Designing a small binder for a bacterial peroxiredoxin

A methionine sits on a short loop between two strands of our target, a thioredoxin-dependent peroxiredoxin from Bacteroidales, with a second methionine right beside it. Facing them is a helical minibinder of 80 residues. All structures and binding effects here are computed, and none is measured.

Target: MALQIGDKVPDLLGNDQNGQAFQLSEQKEKKWIIYFYPKDNTSGCTAEACSFRDDYQQLKQMGYGVIGISADSEKSHQKFINSKQLPFQLIADSEHQMAEYFGVWKEKKMMGRTYMGIVRTTFITNEEGIITHILSQKQIQTSTHAQQLIQLLA

Starting binder: GIEKKVEKRAMKLFEELYNAEDPEEIISDEELDKELEIFVKYLPDEYALNFLEFALPDIGVDERIYKKHLKKLKKRMARR

Predicted complex (target, then binder):
Amino acid sequence: MALQIGDKVPDLLGNDQNGQAFQLSEQKEKKWIIYFYPKDNTSGCTAEACSFRDDYQQLKQMGYGVIGISADSEKSHQKFINSKQLPFQLIADSEHQMAEYFGVWKEKKMMGRTYMGIVRTTFITNEEGIITHILSQKQIQTSTHAQQLIQLLA
Amino acid sequence: GIEKKVEKRAMKLFEELYNAEDPEEIISDEELDKELEIFVKYLPDEYALNFLEFALPDIGVDERIYKKHLKKLKKRMARR
Repeated sequence: MALQIGDKVPDLLGNDQNGQAFQLSEQKEKKWIIYFYPKDNTSGCTAEACSFRDDYQQLKQMGYGVIGISADSEKSHQKFINSKQLPFQLIADSEHQMAEYFGVWKEKKMMGRTYMGIVRTTFITNEEGIITHILSQKQIQTSTHAQQLIQLLA
Repeated sequence: GIEKKVEKRAMKLFEELYNAEDPEEIISDEELDKELEIFVKYLPDEYALNFLEFALPDIGVDERIYKKHLKKLKKRMARR
């Protein structure tokens, strides 16, 4: 089961880095960039998070909130946010419930061995929580991802 | 042989990067570039392609580090 363009995202996305439930309906922003990434503190995931940080104010001016989701712990997310000065929250999807619901928790191959993990994917919603865009891993340029979205959504 | 030894090294490097709290402390960009040259030379083409095209991007390695190696490998595979 995987969410598609036209589907409504869940209101509750899980707990943020502080153990607080994150509900889209309780946030100031009405449109959302929900991005799934494989792992805190890797070079590409850092580049992606920093891209969103660097253009965060412009995305907010366009009406978009930003929320990142990975299977890393709340503690790992706190370190990642603090070390990279991220101005947005991260969801600790440690049991991969949201990744499974969105359809981005997938079997991956590494030289004949398999493991499960998050495939880097970005979902964009309108003000009603309806998915309007999905960017797959091969479409995402991590170091300029926020700029990609600014161009796409302008 | 050498191919098996390189396969074990590639697997171990991936596991170290995947599990590390600070992957940049595991290997520098310059050292990774040199390792990727070795991997392309000695890994079976199928395994080298999987490593460069899927495994490294999946764990968030910078495209600049592996993209040239991937292009070189794909050109070699197309000539066979």

That loop residue is Met111, and its neighbour is Met110. Binder helices 1 and 3 lie against the pair, while binder loops reach the target's stretch from Asn41 to Gly44. Each step makes one or more swaps in the best design so far, called the parent.

Step 1 is P57Y, in helix 3, where the binder's proline only grazes the target's Arg120 and Gln137. By the model's reckoning, the variant is a far stronger binder and becomes the parent. Tyr57 rests against target Gln137 and Lys138, and its backbone hydrogen-bonds to Arg120. The ring probably adds buried surface, and removing proline may also steady the helix.

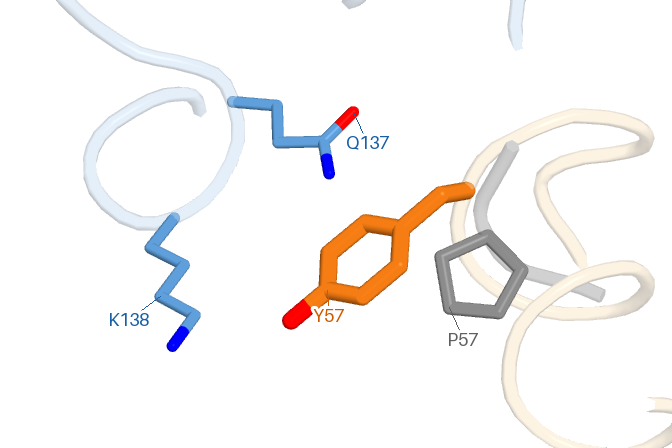
P57Y beside target Gln137 and Lys138, with the old side chain gray, the new one orange and target residues blue. Throughout, dashed lines are the polar contacts of just the one model drawn; the discussion ignores those that don't recur across predictions.

Step 2 combines F14Q, Y18R and D58S. In helix 1, Phe14 touches target Met110 and Tyr115, and Tyr18 touches Lys39, Tyr115 and Met116. In helix 3, Asp58 forms a salt bridge with target Lys108 and a hydrogen bond with Tyr115. My guess from the prediction is that these swaps greatly weaken binding. No reliable bound arrangement emerges, perhaps because aromatic packing and a charge pair go together.

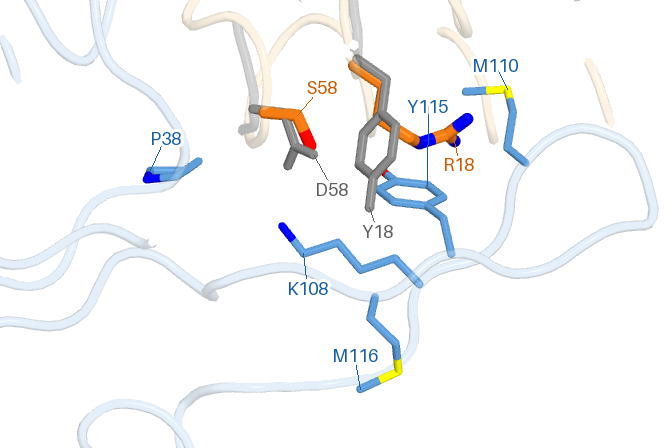
D58S and Y18R, laid onto the parent's pose, near target Lys108, Tyr115 and Met116.

Step 3 makes Y47I, F51S and Y57W along helix 3. Tyr47 touches target Met111 and Gly112, Phe51 touches Met110, and Tyr57 meets Gln137 and Lys138. Together, the swaps are predicted to disfavor binding strongly. Trp57 keeps both packing partners, but Ile47 loses Gly112 and Ser51 loses Met110, so thinner cover around the methionines is a plausible cause.

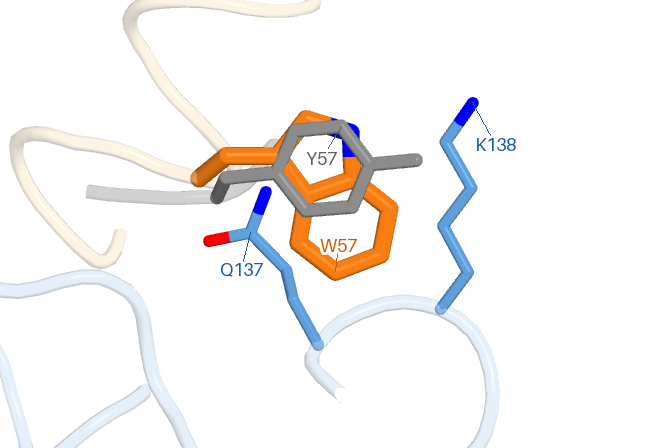
Y57W beside target Gln137 and Lys138.

Step 4 is G60I, just past helix 3, where the glycine backbone hydrogen-bonds to target Ser43. If you make this swap, predicted binding goes down sharply. Ile60 merely brushes target Ser43 and Gly44, without that bond. This close approach probably needs glycine's small size or backbone freedom.

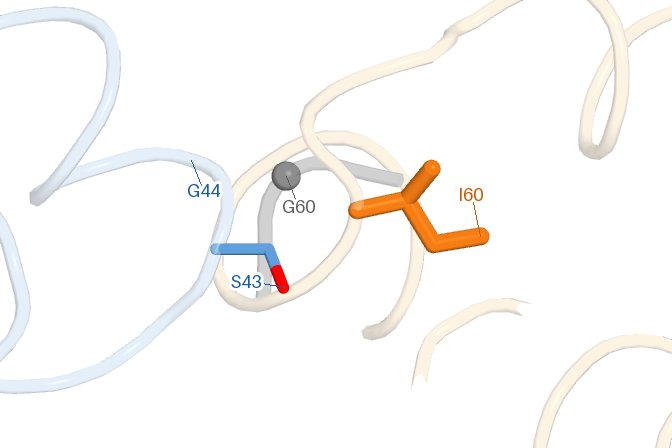
G60I beside target Ser43 and Gly44.

Step 5 is A10Y, at a helix 1 alanine lying against target Met111. For this variant, the computed strength of binding shrinks greatly. Tyr10 reaches both target methionines, so the contacts do not explain the loss. The ring may crowd a space suited to a methyl group.

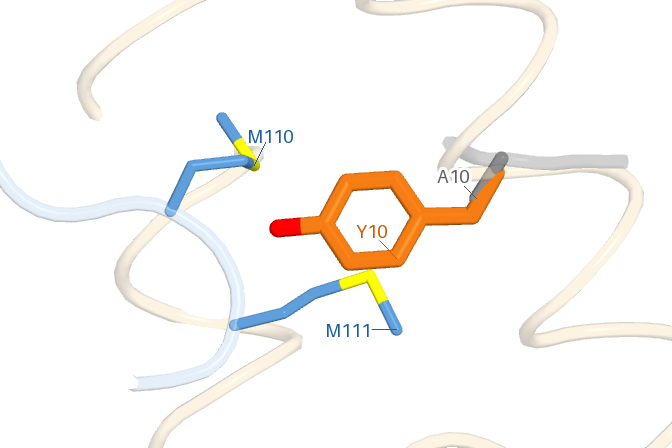
A10Y beside target Met110 and Met111.

Step 6 is V61I, at a loop valine that skims target Ser43. The swap leaves modelled binding about unchanged, and the parent stays. Ile61 is just as peripheral, so its extra carbon presumably has little to do.

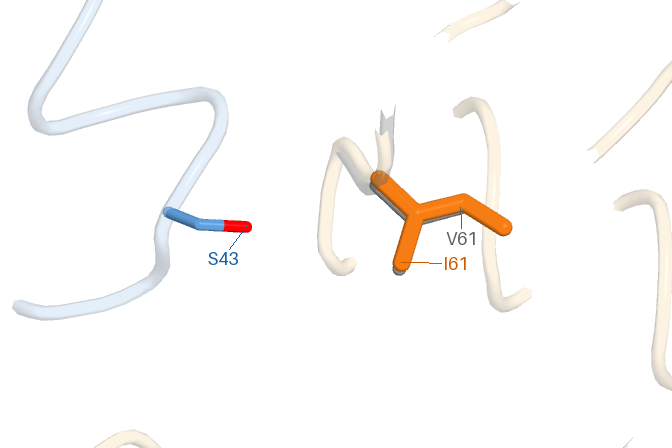
V61I beside target Ser43.

Step 7 brings D22S, F54I and I59N. The binder's loop residue Asp22 touches target Asn41. In helix 3, Phe54 touches target Met110, and the Ile59 backbone hydrogen-bonds to target Ser43 and Gly44. The model reckons this variant a far weaker binder. It cannot place the binder with confidence, and no single swap can be blamed.

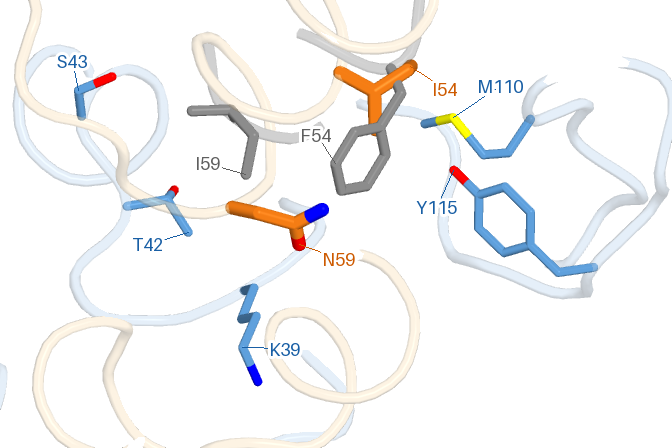
I59N and F54I near target Thr42, Ser43, Met110 and Tyr115.

Step 8 tries F14S, E21D and F54M. Both phenylalanines lean on target Met110, and the loop residue Glu21 pairs with target Lys79. Going by the computation, I expect much weaker binding. The complex is too uncertain to read contacts from, though losing two rings around one methionine is a reasonable suspect.

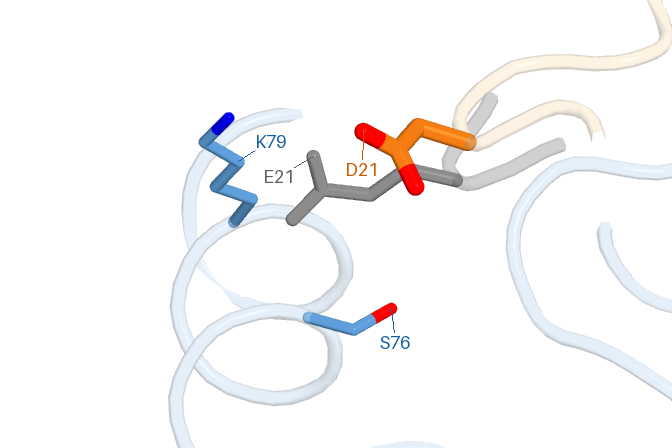
E21D beside target Ser76 and Lys79.

Step 9 is Y47D alone, replacing the ring that covers target Met111 and Gly112. In the model, this swap strongly disfavors binding. Asp47 still touches Met111, but the binder's nearby Asn50 loses its hydrogen bond to the Met111 backbone and its contact with Met110. A short, charged side chain is probably a poor partner for this greasy loop.

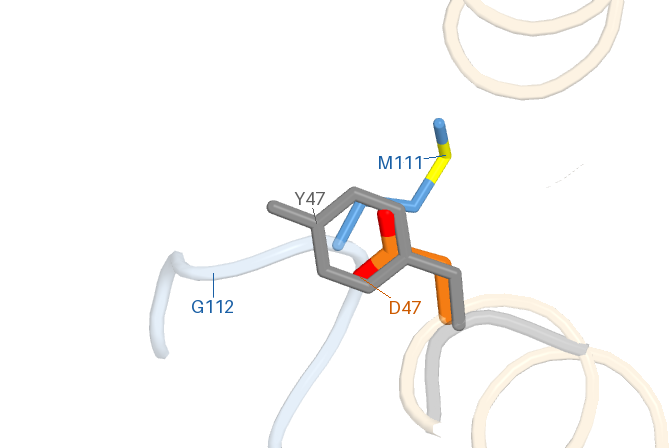
Y47D beside target Met111 and Gly112.

Step 10 joins Y47D with E24D and Y57V. The two tyrosines have the partners already described, and the loop residue Glu24 touches target Asn41, Thr42, Thr46 and Lys84. Make these swaps, and predicted binding falls a long way. Asp24 retains only glancing contacts, and Val57 misses target Lys138. Since Y47D is costly alone, we learn little about the other two.

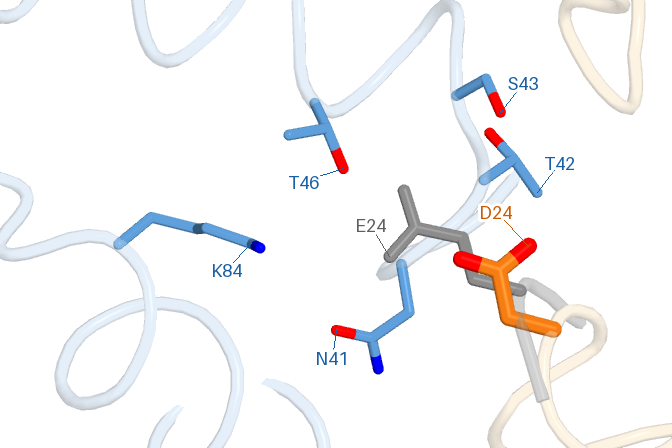
E24D among target Asn41, Thr42, Ser43, Thr46 and Lys84.

Step 11 makes P23A, Y57R and D58E. The binder's loop residue Pro23 rests on target Lys39, Asn41 and Thr42, Tyr57 lies on Gln137 and Lys138, and Asp58 bonds to Lys108 and Tyr115. For this variant, expected binding strength shrinks. Glu58 keeps both bonds, but Ala23 loses Lys39 and Arg57 loses Lys138. A positive charge near the target's Arg120 and Lys138 may contribute.

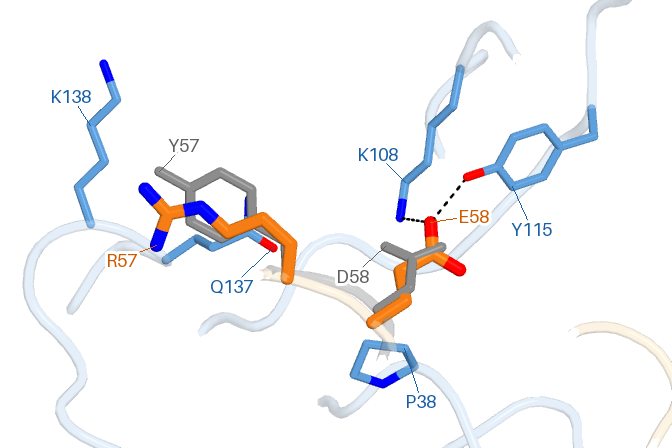
D58E and Y57R near target Lys108, Tyr115, Gln137 and Lys138.

Step 12 applies F14I, F51D and F54V to three binder rings that all touch target Met110. The swaps greatly weaken predicted binding. No dependable complex results, which fits the idea that these rings jointly form a hydrophobic socket for the methionine.

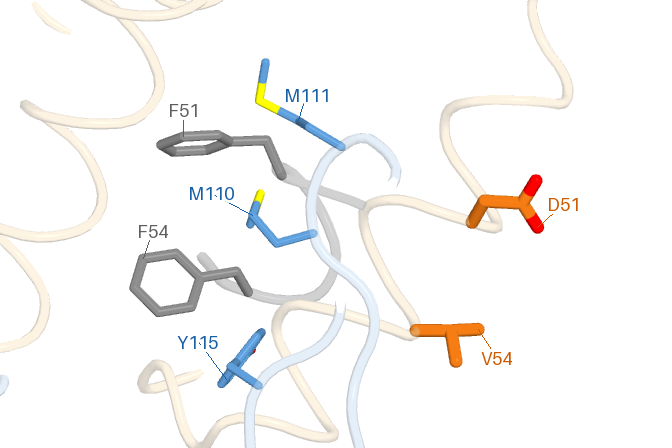
F51D and F54V, laid onto the parent's pose, near target Met110, Met111 and Tyr115.

Step 13 is F14V alone, at the ring spanning target Met110 and Tyr115. By the model's estimate, this is a far weaker binder than the parent. Val14 reaches only Met110, and the binder's Phe51 loses its own contact there. Being hydrophobic is apparently insufficient at position 14, where the ring's reach seems to matter too.

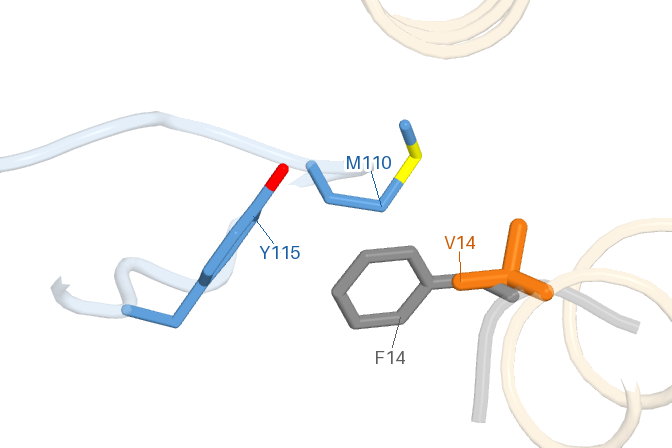
F14V beside target Met110 and Tyr115.

Step 14 combines N19Y, E24S and N50D. Asn19, in helix 1, grazes target Lys39, and Glu24 has the contacts seen in step 10. Asn50, in helix 3, touches target Lys109 and Met110 and hydrogen-bonds to the Met111 backbone. My reading of the prediction is that binding strengthens, and all three swaps pass into the new parent. Tyr19 finds no lasting partner, Ser24 only brushes target Asn41, and Asp50 keeps the old contacts. Its negative charge may suit Lys109, but the contacts do not explain the gain, and no swap is tested alone.

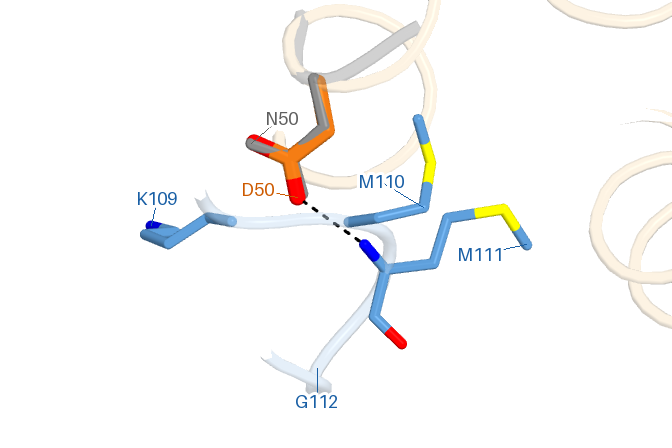
N50D beside target Lys109, Met110, Met111 and Gly112.

Step 15 is Y57V, where the new parent's tyrosine lies against target Gln137 and Lys138. This swap at the interface is computed to disfavor binding. Val57 keeps only Gln137. Neither residue is proline, so the tyrosine side chain seems to make a contribution of its own.

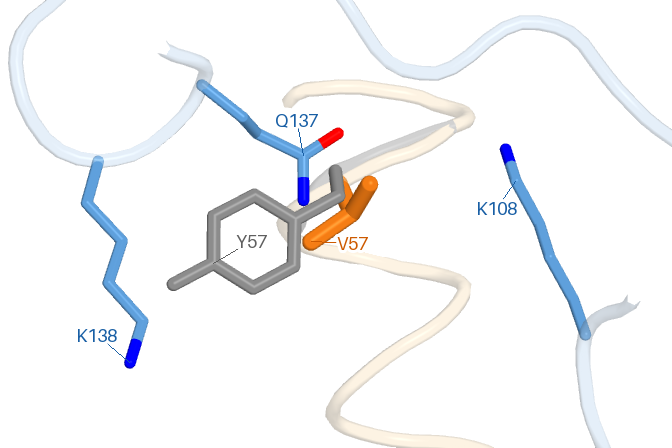
Y57V near target Lys108, Gln137 and Lys138.

Step 16 makes E7I, Y47F and G60Y. Glu7, in helix 1, and Tyr47 touch target Met111, while Gly60 hydrogen-bonds to target Ser43 and Gly44. If you make these swaps, modelled binding drops steeply. Ile7 and Phe47 still meet Met111, but Tyr60 loses both bonds. Step 4 makes position 60 the likeliest cause, without clearing the others.

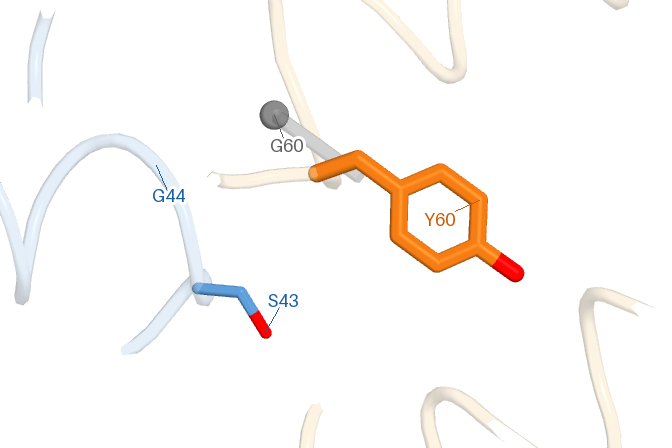
G60Y beside target Ser43 and Gly44.

Step 17 tries E21D, Y47I and V61M. Glu21 now skims target Asn41 and Ser76, Val61 skims target Ser43, and Tyr47 rests on Met111. For this variant, predicted binding strength shrinks greatly. The new residues make similar contacts, although the binder's Glu7 loses Met111. That hardly explains so large a fall, but every variant lacking a ring at position 47 fares badly.

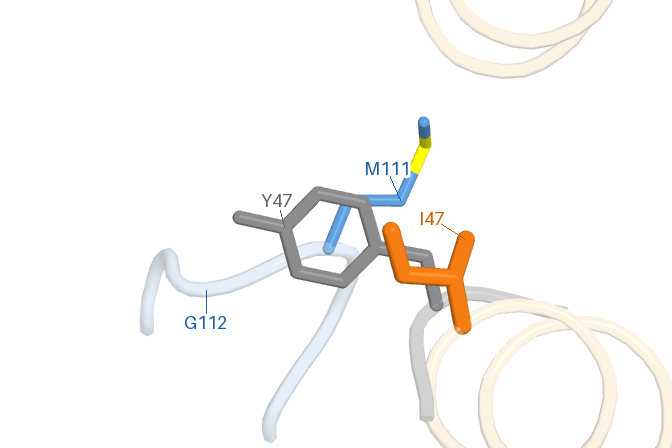
Y47I beside target Met111 and Gly112.

Step 18 is A20M, at a loop alanine whose backbone hydrogen-bonds to target Lys39. The swap weakens computed binding. Met20 keeps that bond and adds nothing, so the contacts leave the loss unexplained.

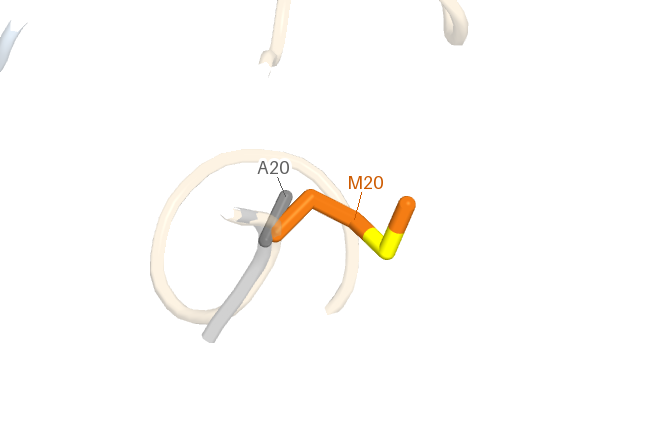
A20M, with no target residue close enough to be drawn.

The best design is therefore that of step 14, carrying P57Y, N19Y, E24S and N50D. It is predicted to bind far better than the start, with a confidently modelled interface.

Final binder: GIEKKVEKRAMKLFEELYYAEDPSEIISDEELDKELEIFVKYLPDEYALDFLEFALYDIGVDERIYKKHLKKLKKRMARR

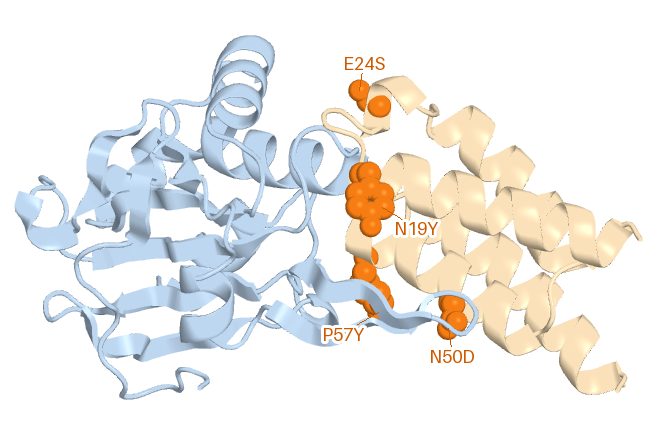
The final complex, with the target pale blue, the binder pale orange and side chains that differ from the start as orange spheres.

The predictions favor a binder that surrounds the target's Met110 and Met111 with aromatic rings, using Phe14, Tyr47, Phe51 and Phe54, with a small Ala10 alongside. Single swaps support positions 10, 14 and 47, while the case for 51 and 54 rests on contacts and combined swaps. The predictions also favor Tyr57 against target Gln137 and Lys138, and Gly60, whose backbone joins that of Ile59 in bonding to target Ser43 and Gly44.

More tentatively, they favor acidic binder residues at 50 and 58, near target Lys109 and Lys108, and Tyr18 against target Tyr115. Position 61 accepts valine or isoleucine. The changes to avoid in the binder are smaller or charged replacements for the rings, and added bulk at positions 10, 20 and 60.